# A minibinder against a SCO4402 family protein

The target, a SCO4402 family protein from the Brucella/Ochrobactrum group: MINNDLKYPSMREELLRSLLELSDPEYQRNKWLPENSSNGVPESNLDYSVHFLFDDTSLSTSPEKCIGWFLKDECEAKLVFEVSQRLSDIFMKYGTELEDRDYIQLPEWVDVVRKAKFAYDAIK

The starting binder, 68 residues long: MKYKFAKNKEPILAILEGRLKRMINRYKKGRITLEELKHFILQQKEIYGEEEVKSSLKELGFLEEIYN

Computed backbone of the complex, before any changes:
């Protein structure tokens, strides 16, 4: 199955951007944190990816509805859903009000990174 | 308020407005197409109702781009 058969290939690129950022701890430290930004304004943040996965799409609740639009099959849907579940586990345990620097230092954060990398590699 | 999500029990209309604003911004940045934005808006109408979505689009200054 090739990507040009999907109805929303640009949304697929948005998904890939979010997965790539979530899979890259060095990027997170350098581009999400205000203390590592040249003017104190980070280039990105966790919130962008979380809104995309949890609020702006059905990827975290009904990912199968995205099949044919910007996901190819149930394998991709399941892999992206797993990323959202690892994030949800963190939010349920630690709340949603921590700073990005605190989330990326949690012992469970490695699970988010690993699932995001696996999803990214399968979907790219 | 940097990490507030839809699951934080904000008023339903504030949640809708946030979703529309973010997706419109993606469109304005060239990250999604107008067709993708219109499909997203159709999905919001199914969840929130036609009049609520039109009201939010009007408040965001984007009603005519969607309905013309």
């Amino acid at each position: 199955m090739i990507n040009n058969d999907l109805k929303y290939p640009s949304m697929r690129e948005e998904l890939l951007r979010s997965l790539l950022e979530l899979s890259d701890p060095e990027y997170q430290r350098n581009k999400w944190l205000p203390e590592n930004s040249s003017n104190g304004v980070p280039e990105s943040n966790l919130d962008y990816s979380v809104h995309f996965l949890f609020d702006d799409t059905s990827l975290s609740t009904s990912p199968e509805k995205c099949i044919g639009w910007f996901l190819k099959d149930e394998c991709e849907a399941k892999l992206v859903f797993e990323v959202s579940q690892r994030l949800s586990d963190i939010f349920m345990k630690y709340g949603t009000e921590l700073e990005d620097r605190d989330y990326i230092q949690l012992p469970e954060w490695v699970d988010v990174v690993r699932k995001a990398k696996f999803a990214y590699d399968a979907i790219k | 308020m940097k990490y507030k999500f839809a699951k934080n029990k904000e008023p339903i209309l504030a949640i809708l407005e946030g979703r529309l604003k973010r997706m419109i911004n993606r469109y304005k940045k060239g990250r999604i197409t107008l067709e993708e934005l219109k499909h997203f808006i159709l999905q919001q109408k199914e969840i929130y109702g036609e009049e609520e979505v039109k009201s939010s689009l009007k408040e965001l200054g984007f009603l005519e781009e969607i309905y013309n």

The site has an acidic patch (Glu14, Asp55, Asp56), which faces arginines on the binder's helix 1. On one side, target Tyr8, Met11 and Trp69 meet helix 2. On the other, target Val50, Phe91 and Thr96 meet the binder's N-terminal loop.

All structures and binding effects here are computed, not measured. Each mutant is built on and compared with the reference, the best design so far.

## Helix 2 and the binder's loops

Predicted affinity for K7E+E36K: compromised. Binder Lys7 has no steady partner, while Glu36 lies against target Tyr8, Ser10 and Met11 and hydrogen-bonds to the backbone of the latter two. Lysine cannot accept such bonds, a possible cost, but the mutant has no reliable pose to check this against.

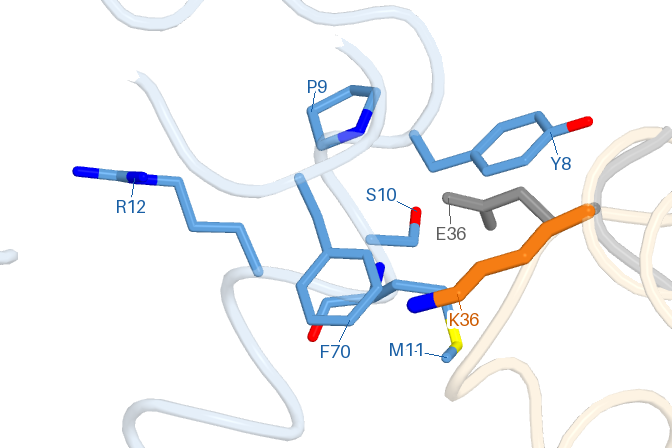
E36K laid onto the reference pose near target Tyr8, Ser10 and Met11, with the old side chain gray, the new one orange and target residues blue. In every panel, a dashed line is a polar contact in that particular model; a bond that most other predictions lack is treated as absent in the text.

My read on R31K+Q43H is a probable loss in predicted affinity. Binder Arg31, in the loop after helix 1, touches target Glu14 and hydrogen-bonds to Tyr48; binder Gln43 has no lasting contact. Lysine keeps the charge but has less reach, which may matter, though the mutant's placement is uncertain.

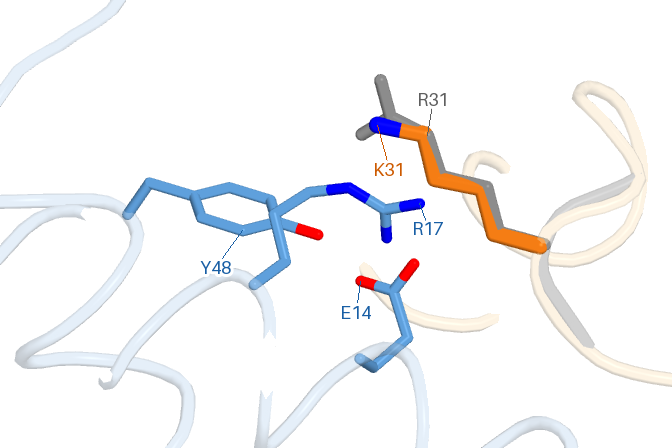
R31K laid onto the reference pose near target Glu14, Arg17 and Tyr48.

According to the prediction, K7L+F40W binds better and becomes the reference. Binder Leu7 settles against target Phe91, Met92 and Thr96, a largely nonpolar surface suited to leucine, while binder Phe5 leaves Phe91 and Thr96. Where Phe40 simply touched target Asp56, Trp40 hydrogen-bonds to its backbone, something a phenyl ring cannot do. Binder Lys2 and Tyr3 also gain contacts. Either substitution could account for the gain.

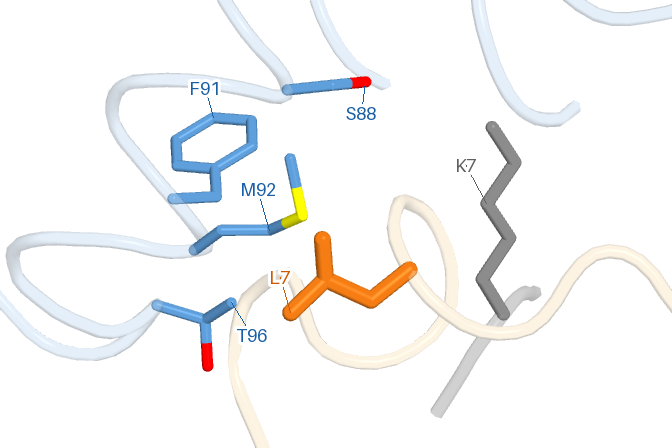
K7L beside target Phe91, Met92 and Thr96, with the old binder laid onto the new pose.

In the modelled complex, K2A+R31I binds far less favorably than the reference and has no dependable pose. Binder Lys2 rests on target Glu97 and hydrogen-bonds to the Leu98 backbone, while Arg31 borders Glu14. Removing both long, positive side chains from acidic surroundings is a plausible cause.

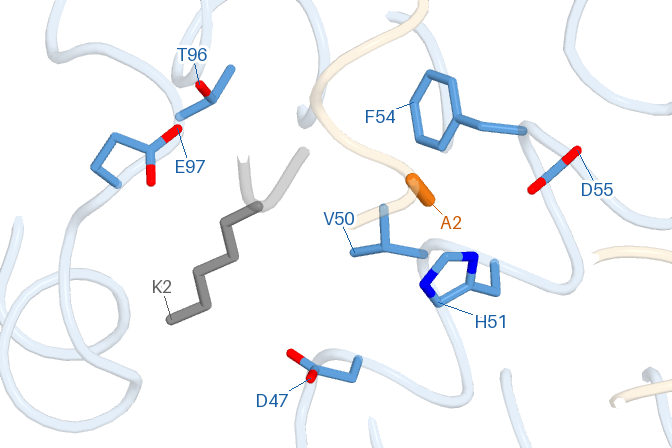
K2A laid onto the reference pose near target Asp47, Thr96 and Glu97.

## Helix 1 and the acidic patch

For predicted binding, A6F+R19F leaves the binder far inferior to the reference. Binder Ala6 fits against target Phe54 and Phe91, where a ring may lack room. Binder Arg19 forms a salt bridge and a backbone hydrogen bond with target Asp55, and phenylalanine's side chain can supply neither. Without a trustworthy pose, both explanations are inferences.

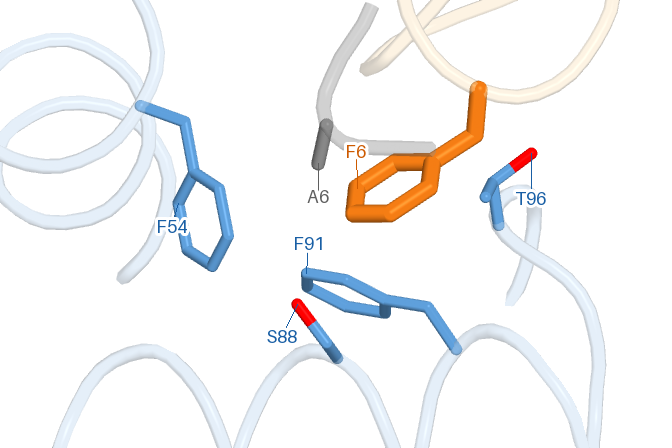
A6F laid onto the reference pose near target Phe54 and Phe91.

Status of R19K+R31E: predicted affinity greatly diminished, and the pose unresolved. Lys19 stays positive but lacks the branched guanidinium that may let arginine hold both the side chain and backbone of target Asp55. Glu31 would bring a negative charge toward target Glu14, though also toward the positive Arg17.

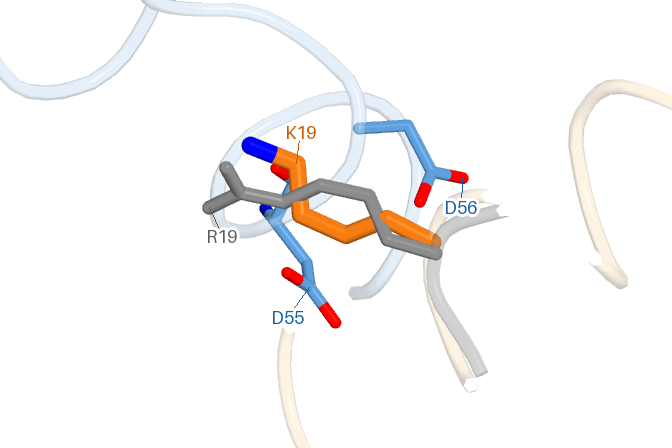
R19K laid onto the reference pose near target Asp55 and Asp56.

Predicted affinity for K9S+M23P: severely compromised. Binder Lys9 touches target Thr61, and binder Met23 touches target Met11. No clear pose emerges. Serine shortens the first side chain, while proline removes a backbone hydrogen-bond donor within helix 1 and could distort it.

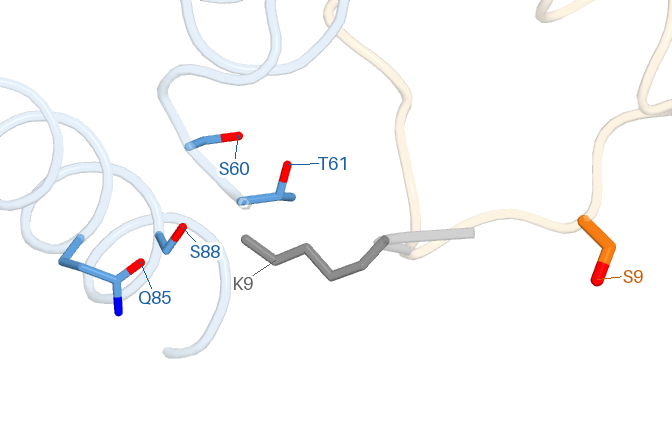
K9S laid onto the reference pose near target Ser60 and Thr61.

I read R26Y+E36P as a probable large loss in predicted affinity. Binder Arg26 forms salt bridges with target Glu14 and Asp56, which neutral tyrosine cannot replace. Pro36 would give up glutamate's hydrogen bonds to target Ser10 and Met11 and might strain helix 2. The model cannot place this mutant with confidence.

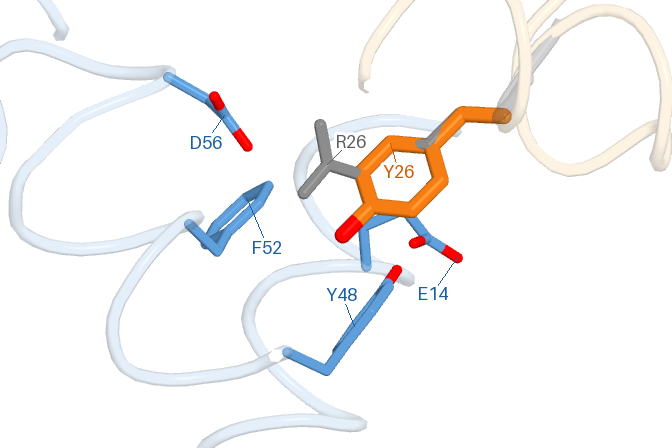
R26Y laid onto the reference pose near target Glu14, Tyr48, Phe52 and Asp56.

The prediction has R19Q+R22Q+R31A binding far worse than the reference, again without a settled pose. Binder Arg22 hydrogen-bonds to target His51 and pairs with Asp55 and Asp56, alongside Arg19 at Asp55. Glutamine can hydrogen-bond but has no charge, and Ala31 removes another arginine, so the acidic patch probably loses much of its countercharge.

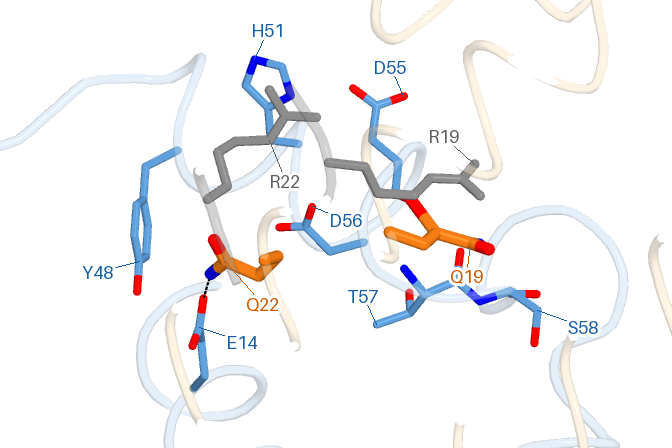
R19Q and R22Q near target His51, Asp55 and Asp56.

## Helix 2 and the surface around Tyr8 and Trp69

In the modelled complex, I15E+E36W binds far more favorably and becomes the reference. Binder Trp36 trades glutamate's hydrogen bonds for contact with target Tyr8, Met11, Trp69 and Phe70, a hydrophobic cluster well suited to a broad indole ring. Binder Ile15 only grazed target Asp55, and Glu15 puts a like charge beside it. That makes tryptophan the likelier contributor, although the two are not tested separately.

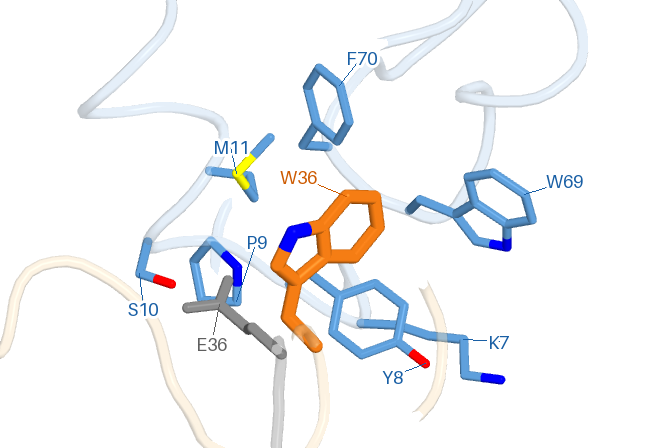
E36W among target Tyr8, Met11, Trp69 and Phe70.

M1N+W36M presumably makes the binder far inferior to the reference in predicted binding. Binder Met36 still meets target Tyr8, Met11 and Trp69 but loses Phe70. Asn1 sits more fully against target Glu97 than Met1 did, and binder Arg31 gains a salt bridge to Glu14, yet these do not compensate. A flexible hydrophobic chain seems a poor substitute for the ring.

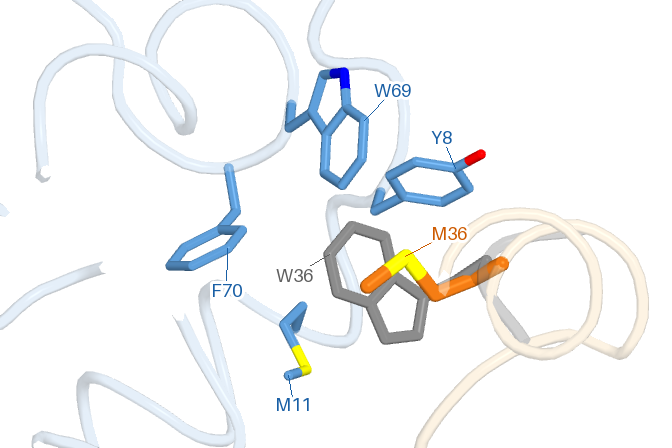
W36M among target Tyr8, Met11, Trp69 and Phe70.

Status of R31K+W36E: predicted affinity diminished versus the reference. Binder Lys31 keeps arginine's neighbors, target Glu14 and Arg17. Glu36 regains hydrogen bonds to target Ser10 but gives up Met11, Trp69 and Phe70. Since binder Glu15 is still present, this supports the inference that the ring at 36 matters, with Lys31 as a complication.

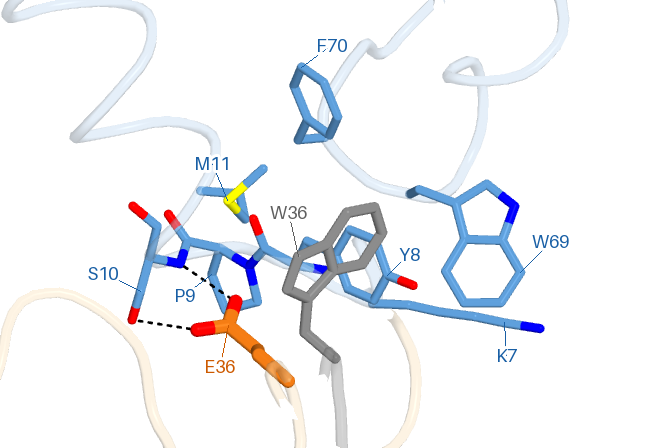
W36E near target Tyr8, Ser10, Met11 and Trp69.

Predicted affinity for M1Q+H39F: severely compromised. Binder His39 hydrogen-bonds to target Tyr8 and leans on Tyr8 and Trp69. Phe39 keeps Trp69 and meets Lys65 but loses Tyr8, suggesting that a polar ring is useful here. Gln1 only brushes target Thr96 and Glu97. Binder Gln43 gains a hydrogen bond, but Tyr3 and Arg19 lose theirs to the target backbone.

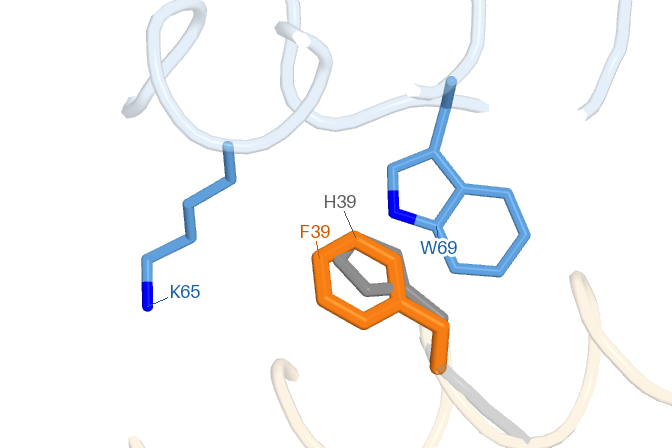
H39F near target Lys65 and Trp69, with the old binder laid onto the new pose.

## The N-terminal loop

My read on L7F+M23L is a probable large loss in predicted affinity. Binder Phe7 meets the same target Phe91, Met92 and Thr96 as leucine, and Leu23, like methionine in this reference, touches target Asp56. These contacts do not explain the drop. However, binder Lys2 loses contacts with target Glu97 and Leu98, and Ala6 leaves Phe54, so the larger ring may displace the loop.

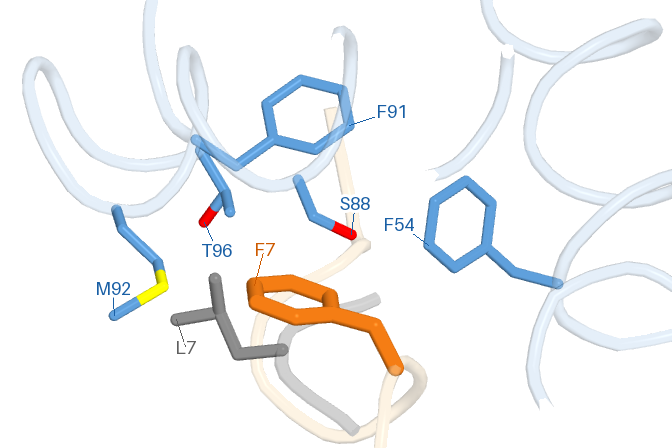
L7F beside target Phe91, Met92 and Thr96.

According to the prediction, K2R+N8S+Q43M binds better and becomes the reference. Binder Arg2 retains lysine's contacts with target Glu97 and Leu98 and adds salt bridges to Asp47 and Asp100, plausibly through its longer, branched tip. Ser8, like asparagine, finds no stable partner, and Met43 touches target Trp69 as glutamine did. Arg2 offers the clearest explanation but is not isolated.

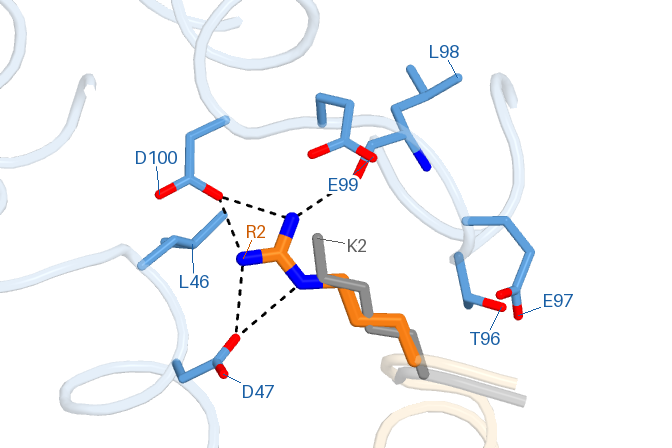
K2R near target Asp47, Glu97, Leu98 and Asp100.

## Helix 1 and the loop beyond it

In the modelled complex, R26M+R31M binds far less favorably than the reference. Binder Met26 touches target Tyr48 but loses the salt bridges to Glu14 and Asp56, while Met31 leaves Glu14 and only skims Arg17. Binder Trp36 and His39 pick up contacts without rescuing the mutant. Long side chains without charge appear insufficient here.

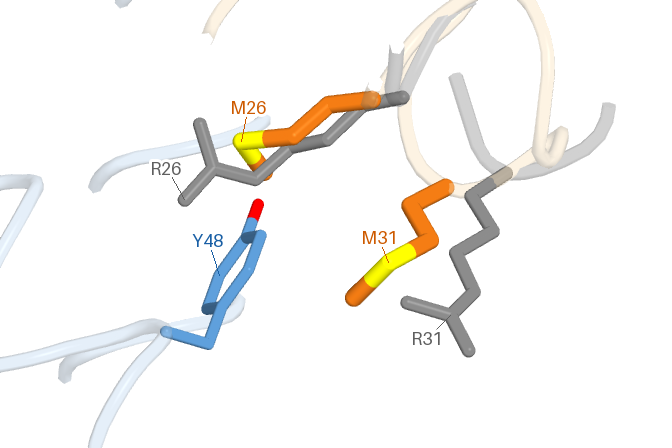
R26M and R31M near target Tyr48, with the old binder laid onto the new pose.

For predicted binding, M1N+R19L+I32D makes the binder far inferior to the reference. Binder Leu19 still touches target Asp55 but loses the salt bridge and hydrogen bond. Asp32 trades isoleucine's nonpolar contact with target Met11 for a hydrogen bond to Tyr8, and Asn1 trades Glu97 for one to Thr96. The pose shifts and binder Arg2 and Tyr3 lose contacts, so the cause may be shared.

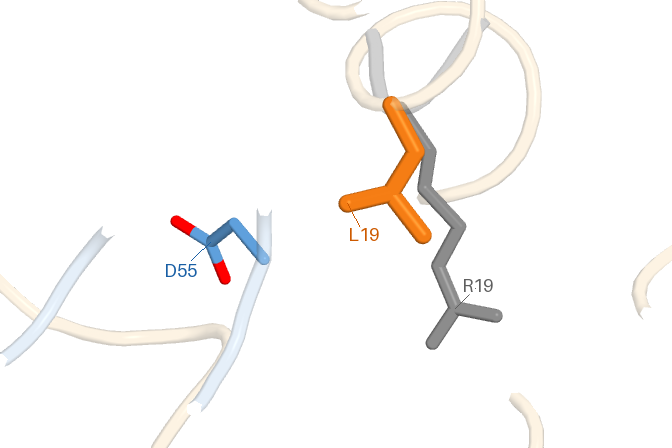
R19L beside target Asp55, with the old binder laid onto the new pose.

## What this target wants

The best design carries K2R+K7L+N8S+I15E+E36W+F40W+Q43M. It has a confidently modelled interface and is predicted to bind far better than the start.

Its sequence: MRYKFALSKEPILAELEGRLKRMINRYKKGRITLEWLKHWILMQKEIYGEEEVKSSLKELGFLEEIYN

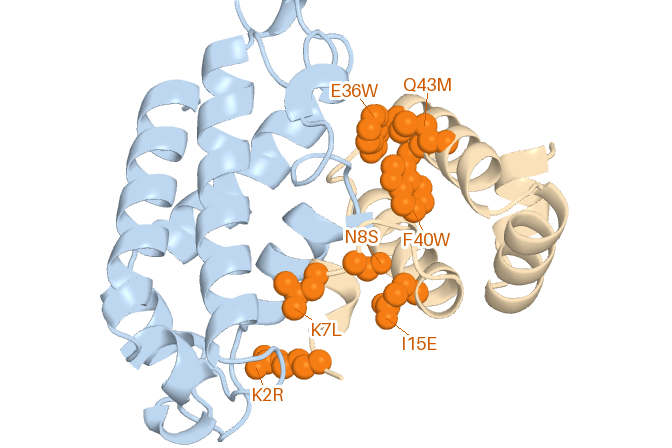
The whole final complex, target pale blue and binder pale orange, with side chains that differ from the start as orange spheres.

The predictions favor arginines at binder positions 19, 22 and 26, facing target Glu14, Asp55 and Asp56, with another at 31 beside Glu14. Every mutant replacing any of them fares worse, even with lysine, although each also carries other changes.

On helix 2, they favor tryptophan at 36 against target Tyr8, Met11 and Trp69, histidine at 39 to hydrogen-bond with Tyr8, and tryptophan at 40 to reach the Asp56 backbone. Nonpolar Met23 and Ile32 cover target Met11.

In the N-terminal loop, they favor arginine at 2 for target Asp47 and Asp100, a small residue at 6, and leucine at 7 against Phe91 and Met92. Binder Tyr3 and Phe5 contact the target extensively but are never varied. Binder Ser8, Glu15 and Met43 have no demonstrated benefit of their own.

The predictions argue against neutralizing or reversing the binder's charge at the acidic patch, putting proline in its helices, placing phenylalanine at 6, 7 or 39, and replacing the ring at 36 with a flexible or charged side chain.